Shaping an antibody against a RelE/ParE family toxin

The binder covers a patch where strand meets helix: an early strand of the target, the helix after it, part of a later helix and a neighbouring stretch of sheet. The target is a type II toxin-antitoxin system RelE/ParE family toxin from Flavobacterium sp., possibly just one domain of it.

Target sequence: MKYKIILLPKAYEDIKEINAFYKKINIELAKRFNTNFKIEIKKIANNPLLFQVRYDLTFRVVKINDFPYLIHFELLENHIIINAIYHSSRNSKLNEF

Starting antibody Fv: VH: EVHLQQSGPELVKPGASVKMSCKTSGYTFTLYLMHWMKQSHGKSLEWIGGIFASDGKTTYNQKFKVRATLTVGRSSSTAYMDLRSLTSEDSAVYYCVRDERSIEDDTFVWGAGTTVTVSS VL: DIVLTQSPGSLTVSLGQRATISCRASESIKDFLSNLLHWYQQKPGQSPKLLIYRASNRAFGIPARFNGSGSGTDFALTINPVEADDVATYFCQQTYSKSQTFGGGTKLEIK

Modelled complex:
Amino acid sequence: MKYKIILLPKAYEDIKEINAFYKKINIELAKRFNTNFKIEIKKIANNPLLFQVRYDLTFRVVKINDFPYLIHFELLENHIIINAIYHSSRNSKLNEF
Amino acid sequence: EVHLQQSGPELVKPGASVKMSCKTSGYTFTLYLMHWMKQSHGKSLEWIGGIFASDGKTTYNQKFKVRATLTVGRSSSTAYMDLRSLTSEDSAVYYCVRDERSIEDDTFVWGAGTTVTVSS
Amino acid sequence: DIVLTQSPGSLTVSLGQRATISCRASESIKDFLSNLLHWYQQKPGQSPKLLIYRASNRAFGIPARFNGSGSGTDFALTINPVEADDVATYFCQQTYSKSQTFGGGTKLEIK
Repeated sequence: MKYKIILLPKAYEDIKEINAFYKKINIELAKRFNTNFKIEIKKIANNPLLFQVRYDLTFRVVKINDFPYLIHFELLENHIIINAIYHSSRNSKLNEF
Repeated sequence: EVHLQQSGPELVKPGASVKMSCKTSGYTFTLYLMHWMKQSHGKSLEWIGGIFASDGKTTYNQKFKVRATLTVGRSSSTAYMDLRSLTSEDSAVYYCVRDERSIEDDTFVWGAGTTVTVSS
Repeated sequence: DIVLTQSPGSLTVSLGQRATISCRASESIKDFLSNLLHWYQQKPGQSPKLLIYRASNRAFGIPARFNGSGSGTDFALTINPVEADDVATYFCQQTYSKSQTFGGGTKLEIK
């Protein structure tokens, strides 16, 4: 099945903020984050069903390798919808219930 | 396959309001941003604002924020723009534009435009 | 707002020659996706037609004679060779900020 990968406005802004944070530390970190983000997107696109639904009956989560950030996404028809990129230490207790 | 059908031309007097529509088909309406653009005759384009069809959240160009209101009808897959207190400077073609931002590309689908003429 | 300054405002070239249109942004419009600068062609009575997205990528169906280049703040659209059908006005657009903006336009004429 061919999936179209849509980046919602929230997710786009999250990635911009993460890039700004890493650029202040070291521009090479921002570049590596972007590379690893794209690698995880390819993994999701290849087999999104390998990532179990975690909350709200629809949202799935995958960690970006080597970085403390989680990609939150869902499947709707032939679309993979990237909703948000959150820091893994962010307390999402409401989402876990 | 993706179509943005805009409402017909409007001829109105100064001080009036217009509400124009952009009926969509061929895609999942709630997944995308819809933008509205203004083009006065012989001029460049101005961005009026955008609306996310899923939750109705809007962002406006400050220039238009007081007089423009963007809304959506989800069941009809239609975007609307209400423009109030019209003057001759509002005479223009108004476009709806679907913004598709994916990892690999940007795709913008433009409506054919709605011509608004404000005459005394 | 991010100001896009196009130059020249109008350009006259002979058929078969190169036309180059410049767009300068008041600040960098490059992000993690790419340079968020797009080029459009508009003929009278028509809606704008996307030519180039993200500075250098041709939109579907756009001939190879249209090329985009540049990064950060300085961008160019090159048409080579210019054909009669290229008579139009050309605009750059940035979508880097939430408040999108367009360049002032460049009219291309032949002869």

All structures and effects here come from computational prediction, and none is measured. H: and L: mark the binder's heavy and light chains, and residues without a prefix belong to the target. Numbering is sequential along each chain. Each design is compared with the current lead, initially the starting antibody.

Is predicted binding better or worse with H:L31V?

Result: Worse. In CDR-H1, H:Leu31 rests against His79 and Ile81 on the sheet. Valine is shorter and may not reach them from this loop position, though the variant's placement is too uncertain to tell.

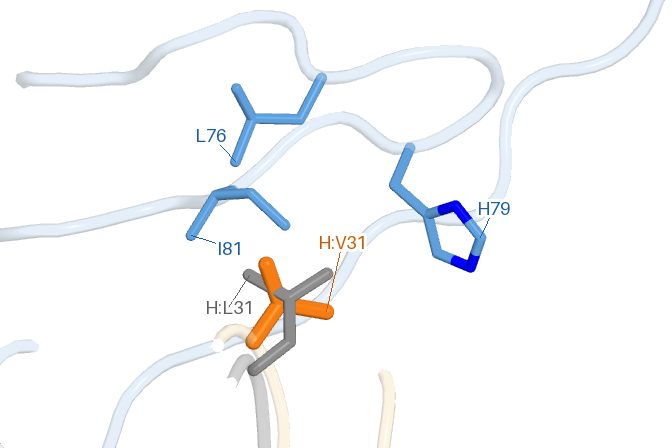
H:L31V near Leu76, His79 and Ile81, with the old side chain gray, the new one orange and target residues blue. In every panel, a dashed line is a polar contact in that particular model; the text goes by what most predictions agree on, which may be fewer bonds.

Would L:Y96H change how the antibody binds?

Result: No, predicted binding is essentially the same. This CDR-L3 residue hydrogen-bonds to Lys16 through its backbone, which histidine does equally well. H:Arg101 loses its hydrogen bond to Tyr12, at no apparent cost.

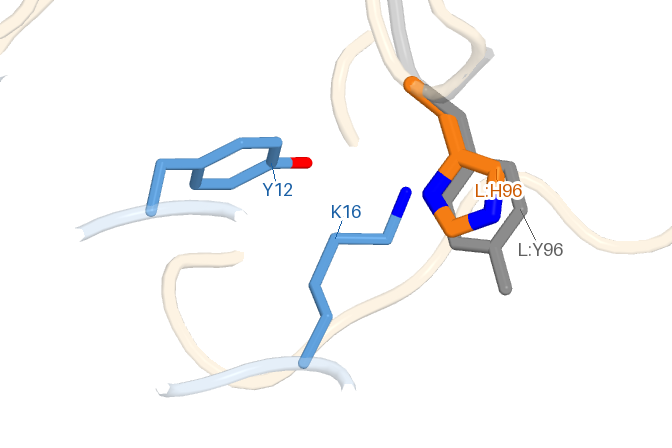
L:Y96H beside Tyr12 and Lys16.

Is H:I103R an upgrade?

Result: No, it is a large predicted downgrade. H:Ile103 in CDR-H3 sits among Ile5, Leu7, Phe37 and Ile41. The variant finds no reliable placement, probably because this greasy pocket offers nothing to offset a buried charge.

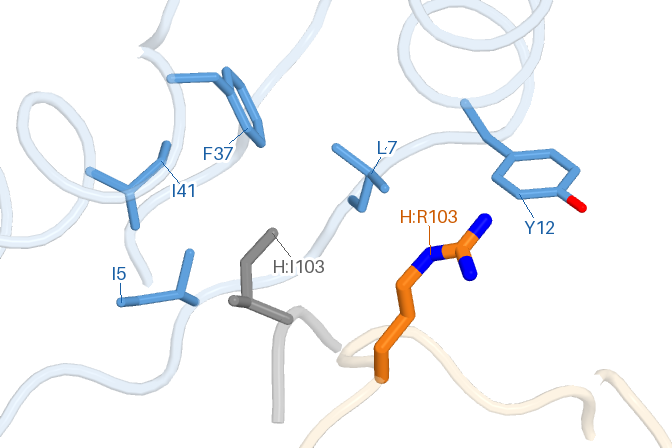
H:I103R overlaid on the lead's pose, with Ile5, Leu7, Phe37 and Ile41.

Would L:F32Y be worth keeping?

Result: No, predicted binding declines sharply. L:Phe32 in CDR-L1 nestles against Leu7, Tyr12, Ile15 and Asn34. Tyrosine adds only a hydroxyl, yet the docking becomes uncertain. The site may lack room or a partner for that polar tip.

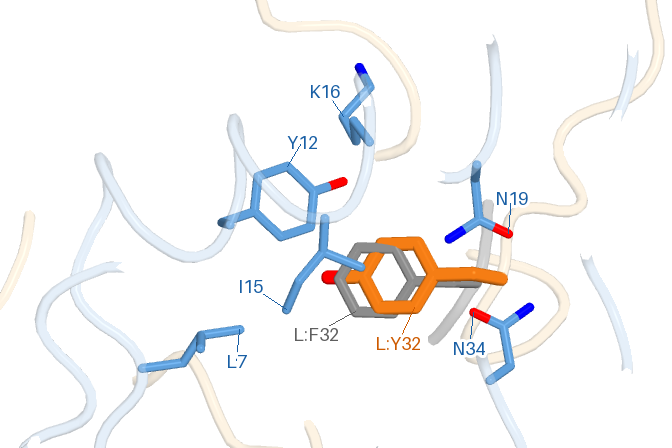
L:F32Y among Leu7, Tyr12, Ile15 and Asn34.

If we introduce H:R101Y/L:D31R/L:Y96F, does binding go down?

Result: Yes, it is predicted to drop steeply, leaving no dependable pose. In the lead, H:Arg101 and L:Asp31 both hydrogen-bond to Tyr12, while H:Arg101 and L:Tyr96 make backbone bonds to Leu7 and Lys16 respectively. Disturbing the polar surroundings of Tyr12 could be responsible, but no single mutation can be blamed.

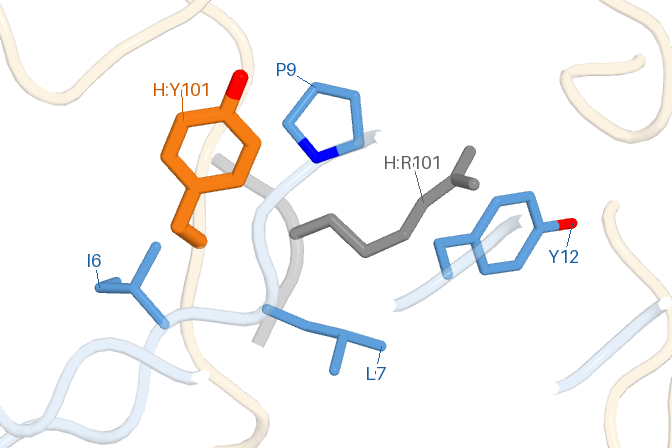
H:R101Y overlaid on the lead's pose, near Leu7, Pro9 and Tyr12.

Does binding get better or worse with H:F29L/H:L31V/H:L33D?

Result: Better, by prediction, and this becomes the current lead. H:Leu29 reaches His79, where phenylalanine had no lasting contact. H:Val31 trades His79 and Ile81 for Leu8, and H:Asp33 gives up leucine's contact with Pro9.

Elsewhere, H:Tyr27 gains a hydrogen bond to Glu77, and H:Arg101 shifts from Tyr12 to Pro9. CDR-H1 seems to reseat as a whole, which may be why a valine that hurts alone is acceptable here.

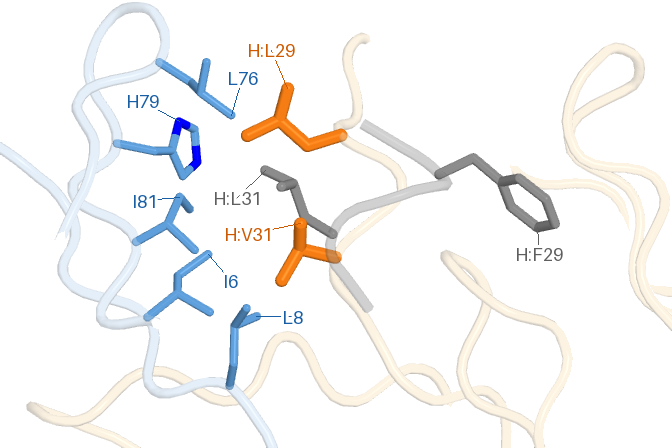
H:F29L/H:L31V near Ile6, Leu8, His79 and Ile81.

Would H:E100Q/H:E104P/L:F32N bind any differently from the current lead?

Result: Yes, far more weakly in the prediction, with no settled placement. Glutamine lacks the charge for H:Glu100's salt bridge to Lys4. Proline constrains CDR-H3 where H:Glu104 grazes Ile5, and asparagine removes the ring lying against Leu7, Tyr12, Ile15 and Lys16. Any of these could contribute.

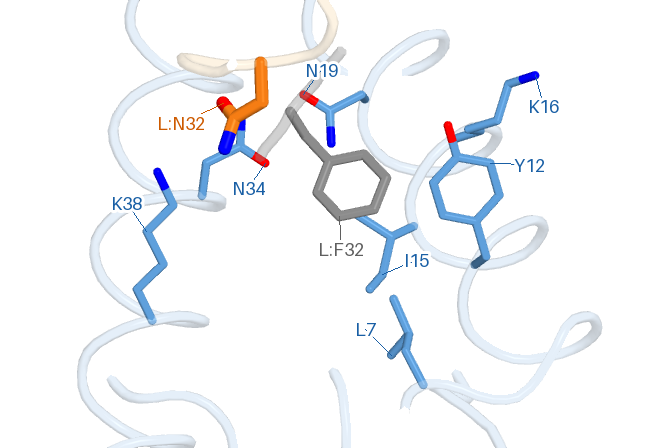
L:F32N overlaid on the lead's pose, with Leu7, Tyr12, Ile15 and Lys16.

Is L:F32Q an upgrade?

Result: No, it is a major computed downgrade. Glutamine keeps Ile15 and Lys16, reaches Asn19 and makes a backbone hydrogen bond to Asn34, but leaves Leu7 and Tyr12. H:Ile103 also exchanges Phe37 for Leu7. The new polar contacts apparently cannot replace a buried ring.

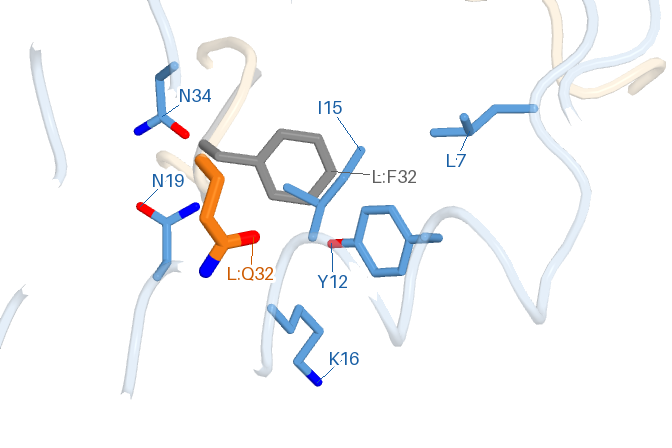
L:F32Q with Leu7, Tyr12, Ile15, Lys16, Asn19 and Asn34.

Would H:V31L be worth adopting?

Result: Not especially, as predicted binding barely changes. The restored leucine keeps Leu8 and adds Ile81, while neighbouring contacts reshuffle. Valine stays in the lead, but the earlier gain probably owes more to H:Leu29, H:Asp33 or both.

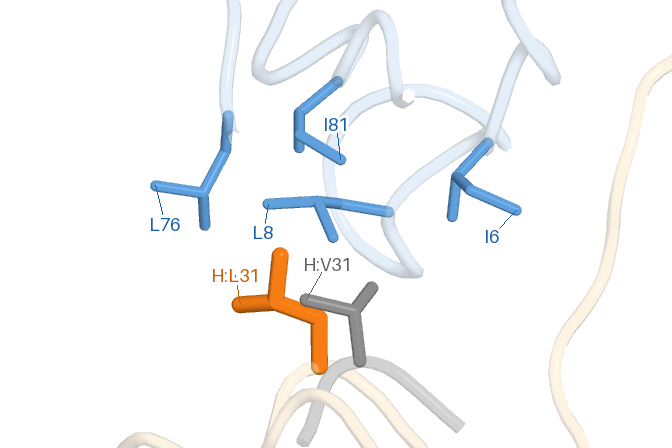
H:V31L near Ile6, Leu8 and Ile81.

If we make H:I103F, does binding go down?

Result: No, predicted binding goes up, and the mutation joins the current lead. Phenylalanine keeps isoleucine's backbone hydrogen bond to Ile5 and its packing with Ile5, Phe37 and Ile41. With the same partners, the larger ring presumably fills the pocket better. H:Val31 meanwhile slides from Leu8 to Ile6.

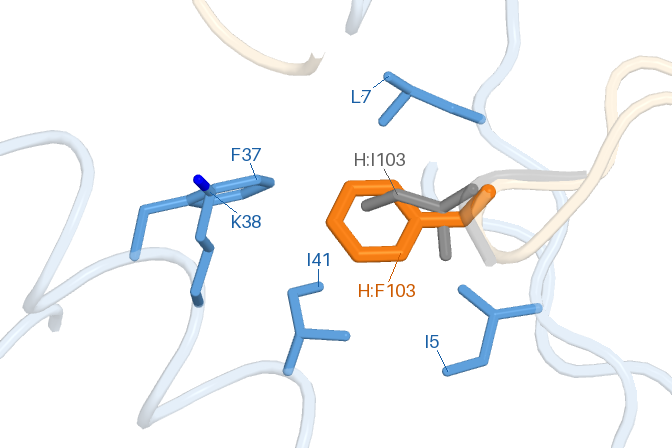
H:I103F with Ile5, Leu7, Phe37 and Ile41.

Is binding better or worse with L:F32L?

Result: Much worse, the prediction says. Leucine holds Tyr12 and Ile15 and gains a backbone hydrogen bond to Lys38, but loses Leu7 and Lys16. Being hydrophobic seems insufficient here without phenylalanine's broad, flat shape.

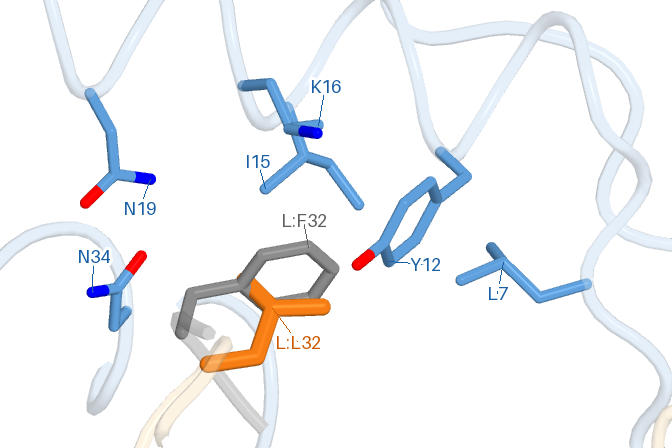
L:F32L among Leu7, Tyr12, Ile15 and Lys16.

Would H:S102G make a difference?

Result: Yes, modelled binding is far weaker and the pose is unresolved. H:Ser102 only brushes Lys4 and Ile5, so its contacts do not explain this. Glycine may loosen the loop between H:Arg101 and H:Phe103, whose backbones pair with the target's strand.

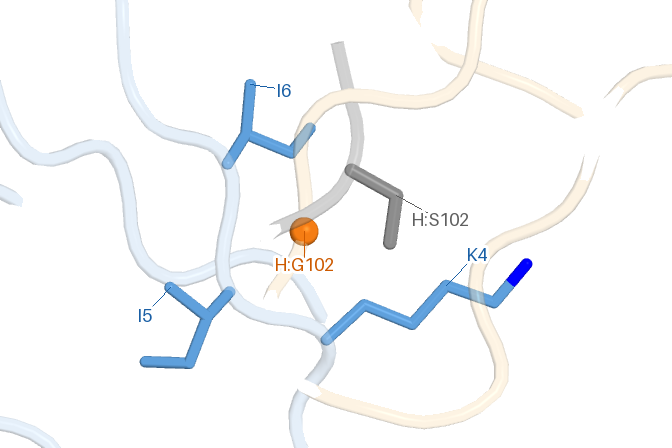
H:S102G beside Lys4, Ile5 and Ile6.

Is L:F32R an upgrade?

Result: No, predicted binding falls a long way, and the complex cannot be placed with confidence. A flexible, charged side chain probably substitutes poorly for the ring against Leu7, Tyr12 and Ile15, and nearby Lys16 may repel it.

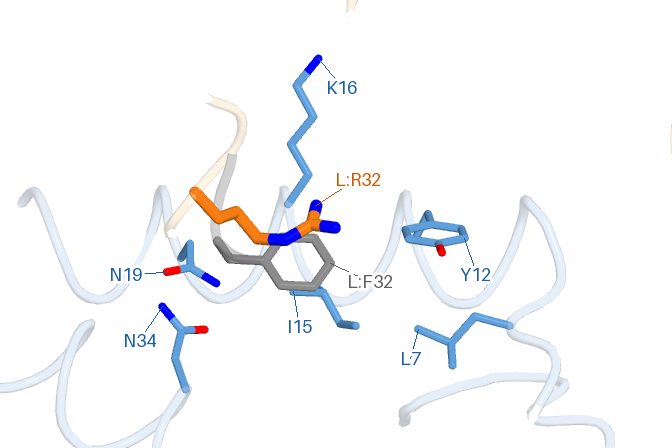
L:F32R among Leu7, Tyr12, Ile15 and Lys16.

Would H:S102G/L:L36Q/L:Q100W be worth keeping?

Result: No, computed binding declines. Glycine still skims the strand, L:Gln36 grazes Tyr12 as leucine did, and L:100 has no steady contact either way. H:Tyr32 gains Ile6 and His79, but the salt bridge to Lys4 and H:Arg101's backbone bond to Leu7 disappear. That fits a loosened CDR-H3, though it leaves unexplained why the loss is milder than with glycine alone.

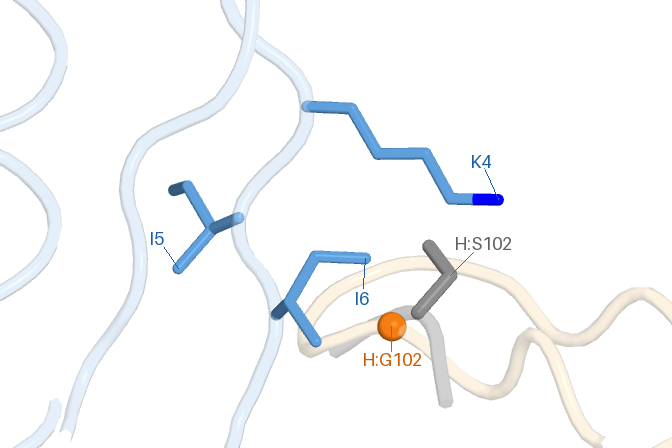
H:S102G near Lys4, Ile5 and Ile6.

If we introduce H:F52M/H:F103D/L:L36I, does binding go down?

Result: Yes, it drops heavily in the prediction, and no trustworthy pose emerges. In the lead, H:Phe52 of CDR-H2 leans on Pro9 and L:Leu36 hardly meets Tyr12. Aspartate in the oily pocket of Ile5, Phe37 and Ile41 is the likeliest cause, echoing arginine there, but it is not tested alone.

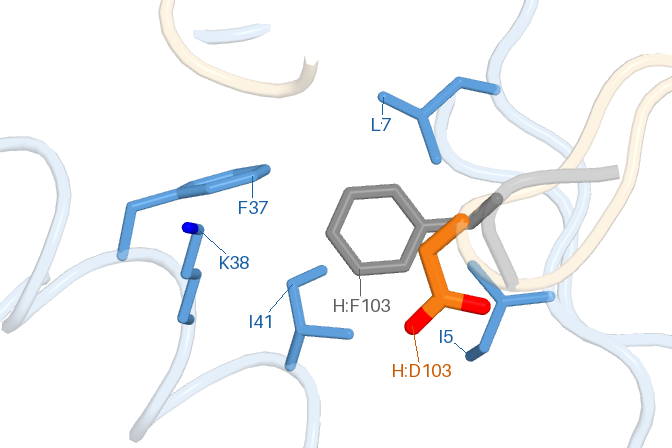
H:F103D overlaid on the lead's pose, with Ile5, Phe37 and Ile41.

With H:T28R, is the antibody expected to bind more tightly or more loosely?

Result: Most likely neither, going by the prediction. Neither side chain holds a contact from this CDR-H1 position, so the added charge finds no steady partner, even with Glu77 nearby. Threonine stays.

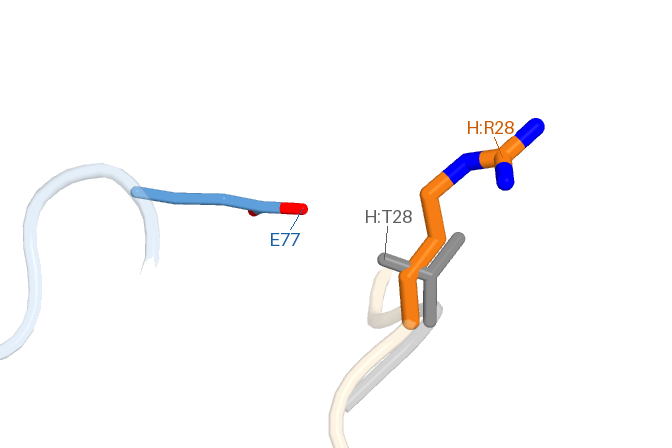
H:T28R near Glu77.

Would H:T30N/H:F52L/H:F103I bind any differently?

Result: Yes, it is expected to bind more weakly. H:30 stays clear of the target, and H:Leu52 keeps phenylalanine's contact with Pro9. H:Ile103 retains Ile5 and Phe37 but loses Ile41. This fits the pocket's preference for the larger ring, although the other mutations may contribute.

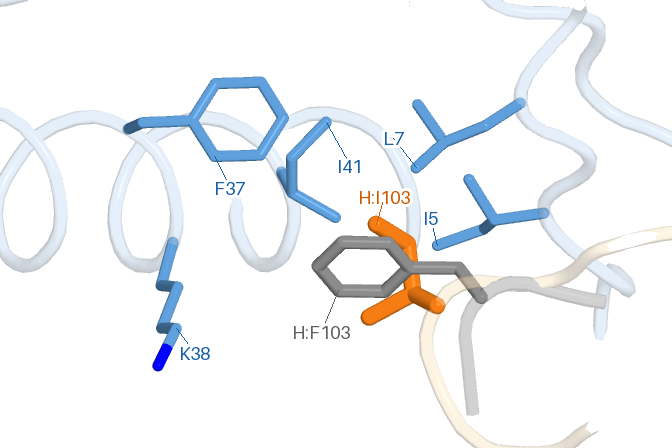
H:F103I with Ile5, Phe37 and Ile41.

The best design overall is H:F29L/H:L31V/H:L33D/H:I103F. It is predicted to bind far better than the starting antibody, with moderate confidence in the modelled interface.

Final sequence: VH: EVHLQQSGPELVKPGASVKMSCKTSGYTLTVYDMHWMKQSHGKSLEWIGGIFASDGKTTYNQKFKVRATLTVGRSSSTAYMDLRSLTSEDSAVYYCVRDERSFEDDTFVWGAGTTVTVSS VL: DIVLTQSPGSLTVSLGQRATISCRASESIKDFLSNLLHWYQQKPGQSPKLLIYRASNRAFGIPARFNGSGSGTDFALTINPVEADDVATYFCQQTYSKSQTFGGGTKLEIK

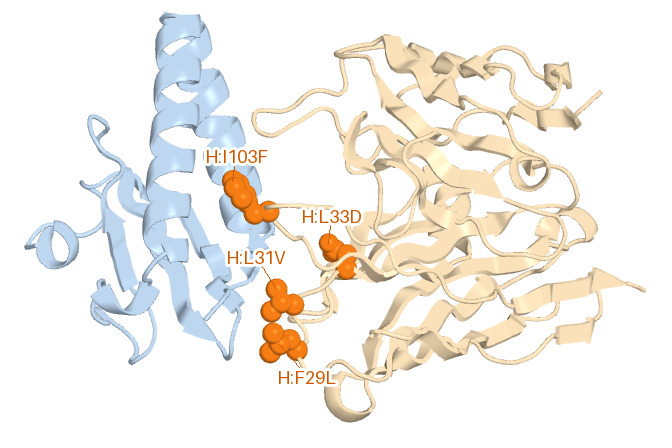
The final complex, with the target pale blue, the binder pale orange and side chains that differ from the start as orange spheres.

For this target, the predictions favor two phenylalanine anchors. H:103 fills the pocket of Ile5, Phe37 and Ile41, where isoleucine does less well and charge is best avoided. L:32 lies against Leu7, Tyr12, Ile15 and Lys16, where every replacement tried fares much worse, even tyrosine and leucine.

They also favor a CDR-H3 that pairs with the strand through the backbones of H:101 and H:103, with serine rather than glycine between them. H:Glu100 facing Lys4, L:Asp31 bonding to Tyr12, and H:Arg101 and H:Phe52 against Pro9 look worth preserving, though each is changed only in combination.

Along the sheet, the favored CDR-H1 has H:Leu29 against His79, accompanied by H:Asp33, and in that setting either valine or leucine serves at H:31. H:28 and L:96 tolerate the swaps tried, with no predicted gain.